A binder at this site on the DUF3846 domain-containing protein from Roseburia had to cover hydrophobic side chains on helices while also accommodating the neighbouring loops, with their exposed backbone and an acidic side chain. The starting binder was a nanobody. All structures and effects on binding were computed with a model, and none was measured.

Target sequence: MKIIKVSTDLKIEECDFLKMNYQEQLKIVNNLIGNGCSSYEIVYPVRLYTELGMSNNPDIEPNKSVCMLVDEEGLSKGIDINIVGSYLYRTDLHGNPIAGNVVFAGLTRRDGVLQISALQDDIEKELMLKLTYLIISFNWLLNP

Starting nanobody: EVQLVESGGGLVQAGGSLRLSCVASGIVDNLHQMAWYRQPPGNERDWVATIKGPFTYYADSVKGRFTVSRDNAKNTLYLQMNSLEPEDTATYYCWDSDRRIWGQGTLVTVSS

Here is the predicted structure of the unmutated complex.
Amino acid sequence: MKIIKVSTDLKIEECDFLKMNYQEQLKIVNNLIGNGCSSYEIVYPVRLYTELGMSNNPDIEPNKSVCMLVDEEGLSKGIDINIVGSYLYRTDLHGNPIAGNVVFAGLTRRDGVLQISALQDDIEKELMLKLTYLIISFNWLLNP
Amino acid sequence: EVQLVESGGGLVQAGGSLRLSCVASGIVDNLHQMAWYRQPPGNERDWVATIKGPFTYYADSVKGRFTVSRDNAKNTLYLQMNSLEPEDTATYYCWDSDRRIWGQGTLVTVSS
């Protein structure tokens, strides 16, 4: 069971995300985000929903769920923009860009509470392909 | 050693324009990302705009009014500020995210 990290320097890393309590999940996610992250927020990669049919609604489409986990203070800390995260978020429509490393995870609801989960296997594979394509494309644009 | 030196701040009436400059003093390799932040009087420093390669990003409060640009040959970052409002009054800072260094700041005052 996997989650995926994309760093601001456009590196991809798959990470194990086994069953664990909330405190362990918090530590793992904050460590992957790095840069002194003490609290993450959930943001929604709209392009994954419109282009790849993934979902932000675990109550209706639990097997297609995906979100991004980000440092809620990344911009105020002056941390570098994540161009992949910002592109998937559609910062061109509104809102602030994503700053810092991004962790892609699934969503689930337990006892009425929205929680993060590992990515479903087919979603993880499809997401890895998409992210690899974006990273290659953006590296080319940054270093022509 | 790299230092960032901002200039172009001053007093302007609402509706006016200013162009801020930020010059890197010294050899600056690989300026991938630079940004403008501002600190209104008595408030926290807020993000304004970022340039990273061909990509530009703007805070909602300045979209359509401010333009960030860069002249790599001159190691200079610009912020063109149009249609200025009193709420734009702040000290504006240049930020190099790769080197994690701030400029000294330049004060912009927009009078009504």

Residues were numbered sequentially along each chain, without an antibody numbering scheme. Every substitution was in the nanobody, and each candidate was made from the current lead and compared with it.

The first candidate combined Tyr57Arg in CDR2 with Arg100Ser in CDR3, and the model rated it far less likely to bind. No reliable complex emerged. Tyr57 had rested against the target's Ile81, Ile83, Thr91 and Pro97, a largely nonpolar surface that probably suited a charged arginine poorly. Arg100 had hydrogen-bonded to the target's Lys77 backbone, so either loss could have mattered.

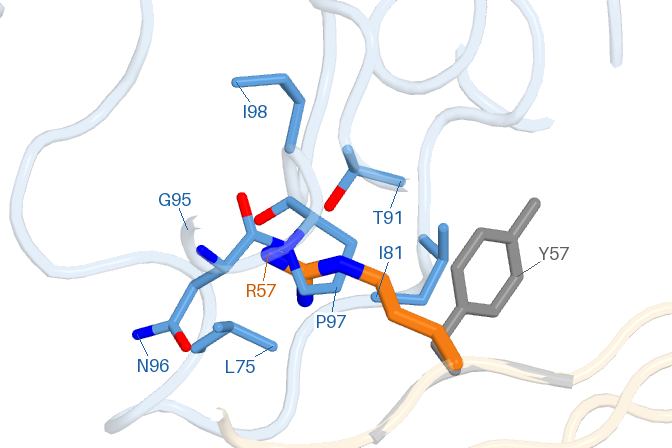
Tyr57Arg, overlaid on the earlier pose near target Ile81, Thr91 and Pro97, with the old side chain gray, the new one orange and target residues blue. Only one of the repeated predictions is pictured each time, with dashes for its possible hydrogen bonds; the text goes by what most predictions agree on, which may be fewer bonds.

Tyr57Ile with Arg100Tyr was also much less likely to bind, by the model, and gave no dependable pose. Isoleucine kept position 57 hydrophobic but lacked the ring's breadth and reach. With Arg100 again replaced, the effects could not be separated.

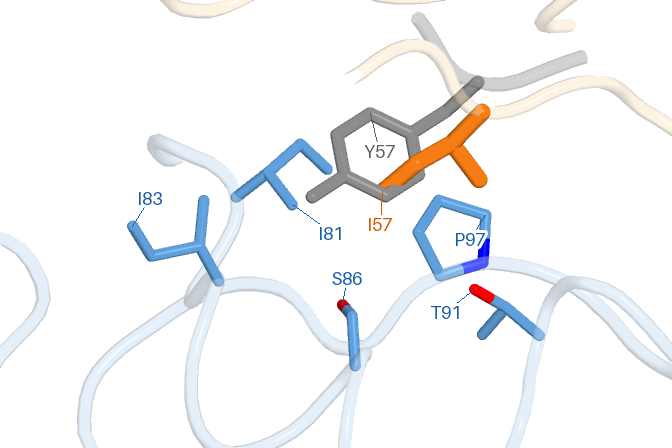
Tyr57Ile beside target Ile81, Ile83, Thr91 and Pro97.

Lys52Phe and Phe55Leu, both in CDR2, made binding more likely in the model. Lys52 had hydrogen-bonded to the target backbone at Thr8 and Ile81, whereas phenylalanine lay against Ile83 and Leu142. Leu55 retained the target's Ile83, Phe138 and Leu141 but gave up Leu142. The pair plausibly shared this hydrophobic patch better, and the nanobody's Asp98 also no longer sat close to the target's like-charged Asp80. This became the current lead.

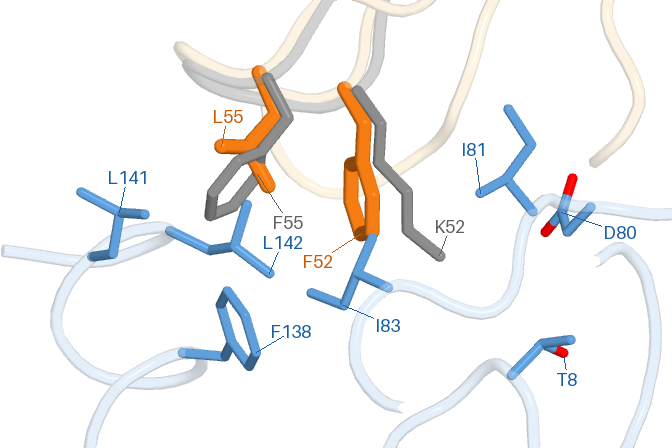
Lys52Phe and Phe55Leu with target Ile83, Phe138, Leu141 and Leu142.

With Asn30Phe and Gln33Asn in CDR1, the predicted likelihood of binding fell sharply. The model could not place the nanobody with confidence. Asn30 had only grazed the target's Leu142, but Gln33 had lain against Asp80 and Ile81 and hydrogen-bonded to the Ile81 backbone. Asparagine, one carbon shorter, may have been unable to reach.

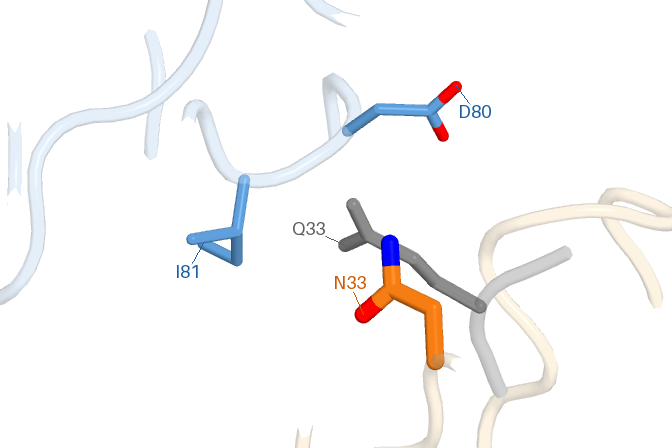
Gln33Asn next to target Asp80 and Ile81.

Gln33Leu plus Leu55Tyr produced a candidate far less likely to bind, according to the model. Its position on the target was uncertain. Leucine had no amide to offer the target's Ile81 backbone, and tyrosine may have crowded the patch around Ile83, Phe138 and Leu141.

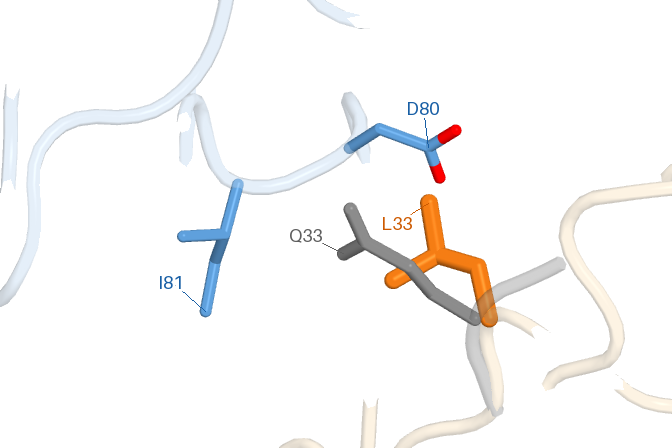
Gln33Leu, overlaid on the earlier pose, with target Asp80 and Ile81.

Pairing Pro54Asp in CDR2 with Trp95Asn in CDR3 left the nanobody much less likely to bind in the model. Proline had touched the target's Leu141, while aspartate found no consistent partner. Trp95 had covered the target's Gly78 and hydrogen-bonded to its backbone, but asparagine only brushed it. The nanobody's Trp102 now met Gly78, yet Ser97 exchanged a hydrogen bond to the target's Asp80 for simple contact, and Asp98 moved back near that negative charge.

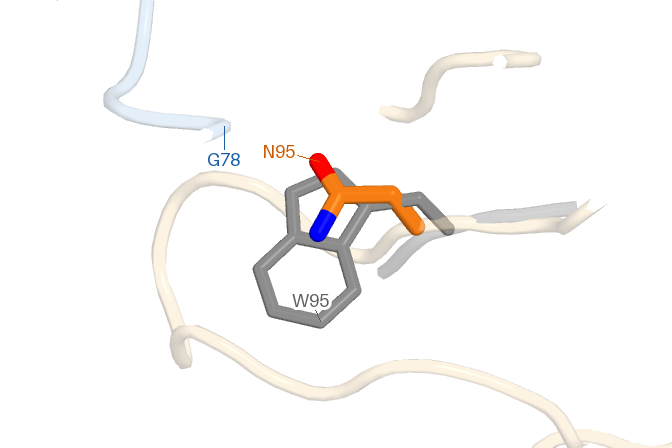
Trp95Asn beside target Gly78.

Gln33Asn, now with Leu55Ile, was judged far less likely to bind by the model. No credible pose was found. Isoleucine branches closer to the backbone than leucine and might have fitted the target's Ile83, Phe138 and Leu141 differently, although the shortened side chain at 33 was also a suspect.

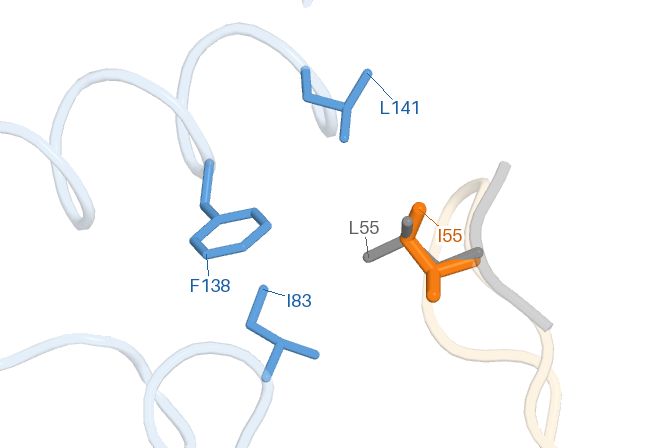
Leu55Ile, overlaid on the earlier pose, with target Ile83, Phe138 and Leu141.

The candidate carrying Phe52Tyr and Asp98Asn came out more likely to bind, by the model. Tyrosine kept the contacts with the target's Ile83 and Leu142. In CDR3, Asp98 had lacked a consistent partner, and Asn98 lightly touched the target's Asp80. Removing a negative charge near that carboxylate may have helped, though it was not tested alone. Both substitutions entered the current lead.

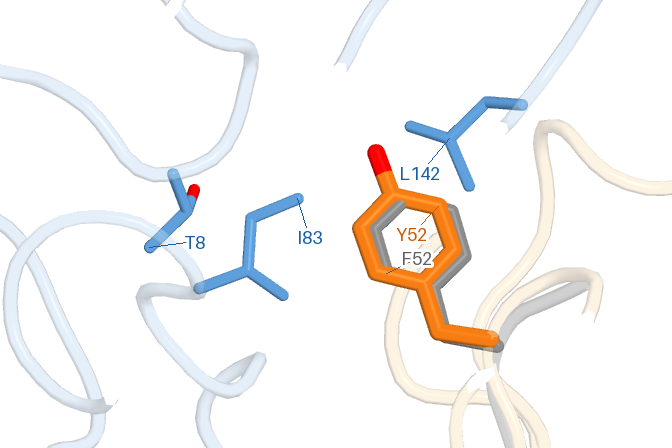
Phe52Tyr with target Thr8, Ile83 and Leu142.

Leu31Lys in CDR1, together with the reversion Tyr52Phe, raised the modelled likelihood of binding. Leu31 had made no lasting contact, and lysine just reached the target's Asn143. Phe52 met the same Ile83 and Leu142 as tyrosine had. These small differences did not explain the gain, although lysine may have suited an exposed position better. This candidate took over as the current lead.

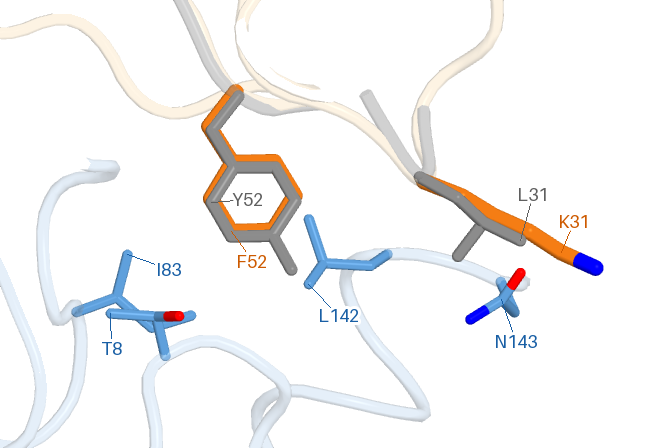
Leu31Lys and Tyr52Phe with target Ile83, Leu142 and Asn143.

Gln33Ile with Thr50Ser in CDR2 was much less likely to bind, the model found. It yielded no trustworthy complex. Both original residues had touched the target's Ile81, so losing the glutamine amide and the threonine methyl group probably undermined both polar and nonpolar contact there.

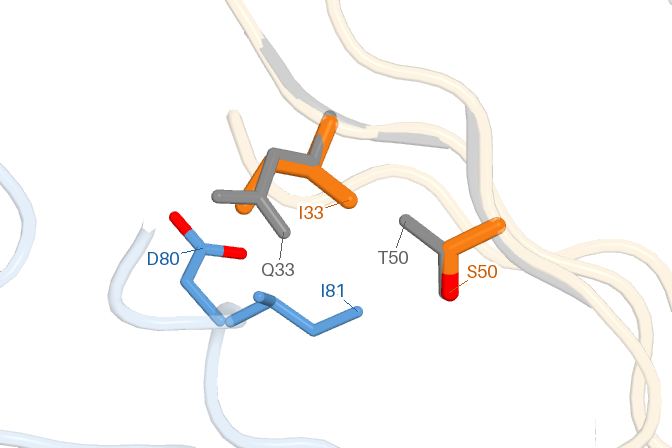
Gln33Ile and Thr50Ser, overlaid on the earlier pose, near target Asp80 and Ile81.

For Gln33Pro with Ser97Thr in CDR3, binding was predicted to be far less likely. Proline still touched the target's Asp80 but lost Ile81, including the backbone hydrogen bond. Threonine preserved serine's hydrogen bond to Asp80 and added contact with it, which made position 33 the more probable cause.

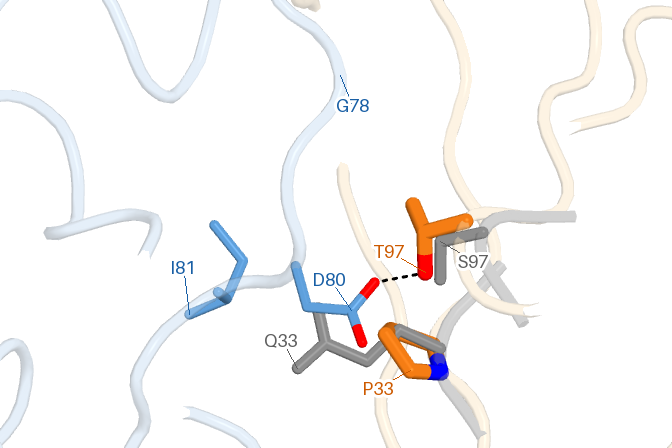
Gln33Pro and Ser97Thr with target Gly78, Asp80 and Ile81.

Phe52Tyr and Leu55Phe together were less likely to bind, by the model. Tyr52 kept the target's Ile83 and Leu142, and Phe55 added Leu142 to the contacts leucine had made. The contacts alone did not account for the decline, though neighbouring rings may have competed for space.

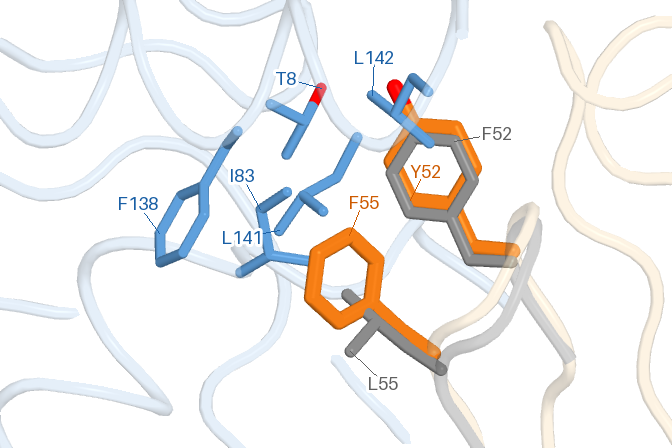
Phe52Tyr and Leu55Phe with target Ile83, Phe138, Leu141 and Leu142.

Lys31Asn with Ser97Asn made binding far less likely in the model. The nanobody adopted a different pose. Asn31 touched and hydrogen-bonded to the target's His94, while Asn97, no longer bonded to Asp80, met Val113 and hydrogen-bonded to the Leu114 backbone. These new contacts apparently did not compensate for leaving the original arrangement.

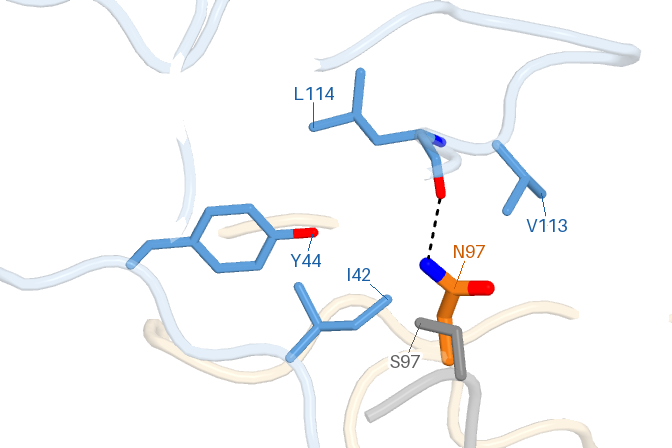
Ser97Asn in the superimposed designs, with target Ile42, Tyr44, Val113 and Leu114.

The model considered Lys31Thr with Gln33Trp much less likely to bind. It could not settle on a pose. Lys31 had made only a glancing contact with the target's Asn143, so the likelier problem was a bulky indole where glutamine had fitted against Asp80 and Ile81.

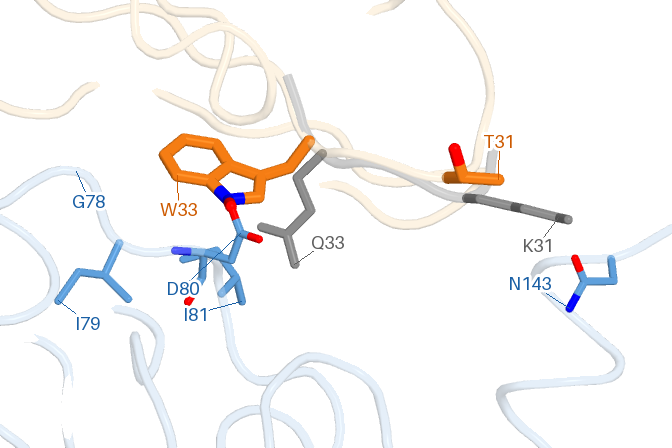
Lys31Thr and Gln33Trp with target Asp80, Ile81 and Asn143.

Phe52Leu with Ser97Arg lowered the predicted likelihood of binding. Leucine still reached the target's Ile83 and Leu142, though with a smaller surface. Arginine lay against the target's Ile79 and Asp80 and hydrogen-bonded to Asn35, but serine's bond to Asp80 was gone. An opposite charge beside Asp80 was not enough in this pairing.

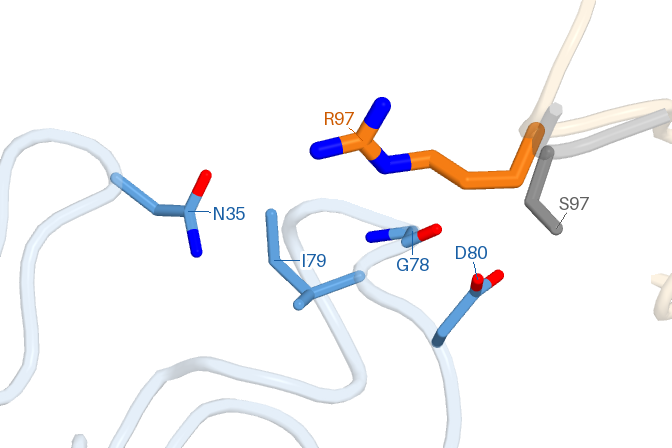
Ser97Arg with target Asn35, Ile79 and Asp80.

Asn30Leu and Pro54Leu gave a candidate less likely to bind, by the model. Position 30 still only skimmed the target's Leu142, and Leu54 lost proline's contact with Leu141. The nanobody's Leu55 also parted from Phe138, and Tyr57 from Ile83, suggesting that the rigid proline had helped shape CDR2.

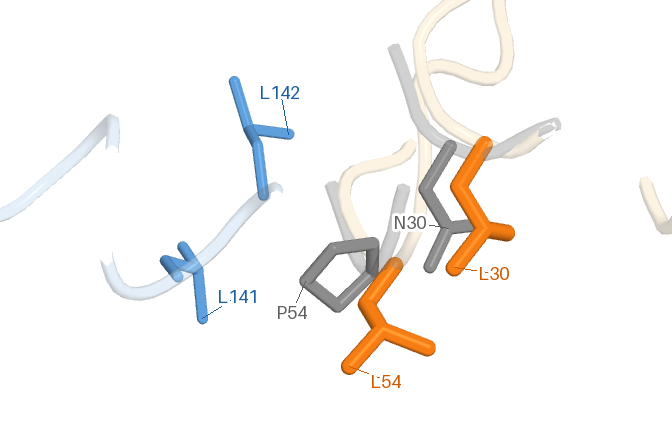
Asn30Leu and Pro54Leu near target Leu141 and Leu142.

The best design overall carried Leu31Lys, Lys52Phe, Phe55Leu and Asp98Asn. By the model, it was far more likely to bind than the starting nanobody, and its predicted interface was confident.

Final nanobody: EVQLVESGGGLVQAGGSLRLSCVASGIVDNKHQMAWYRQPPGNERDWVATIFGPLTYYADSVKGRFTVSRDNAKNTLYLQMNSLEPEDTATYYCWDSNRRIWGQGTLVTVSS

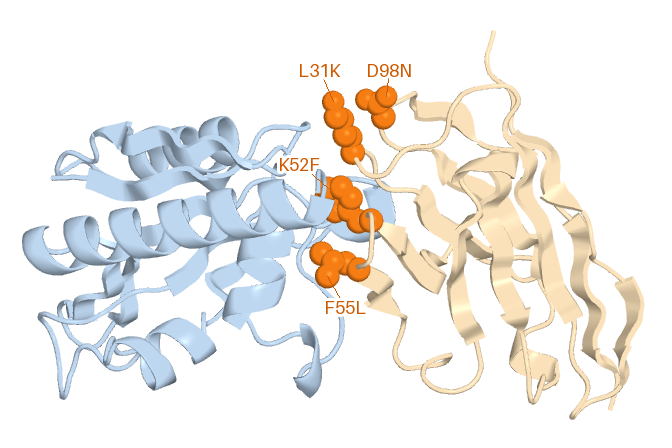
The whole final complex, with the target pale blue, the nanobody pale orange and side chains that differ from the start as orange spheres.

Although substitutions were only tested in pairs, the predictions favored a hydrophobic CDR2 over the target's Ile81, Ile83, Phe138, Leu141 and Leu142. That meant a ring at 52, proline at 54, leucine at 55 and tyrosine at 57, with Thr50 alongside. The nanobody's framework residues Tyr37 and Trp47, never varied, met the target around Leu75.

Along the target's loop from Gly78 to Ile81, the predictions favored precise hydrogen bonding: Gln33 to the Ile81 backbone, Trp95 to the Gly78 backbone and a small hydroxyl side chain at 97 to Asp80. A neutral residue at 98 and lysine at 31 accompanied gains. The predictions argued against replacing Gln33, Pro54, Tyr57 or Trp95, placing a negative charge near the target's Asp80, or filling both 52 and 55 with aromatic rings.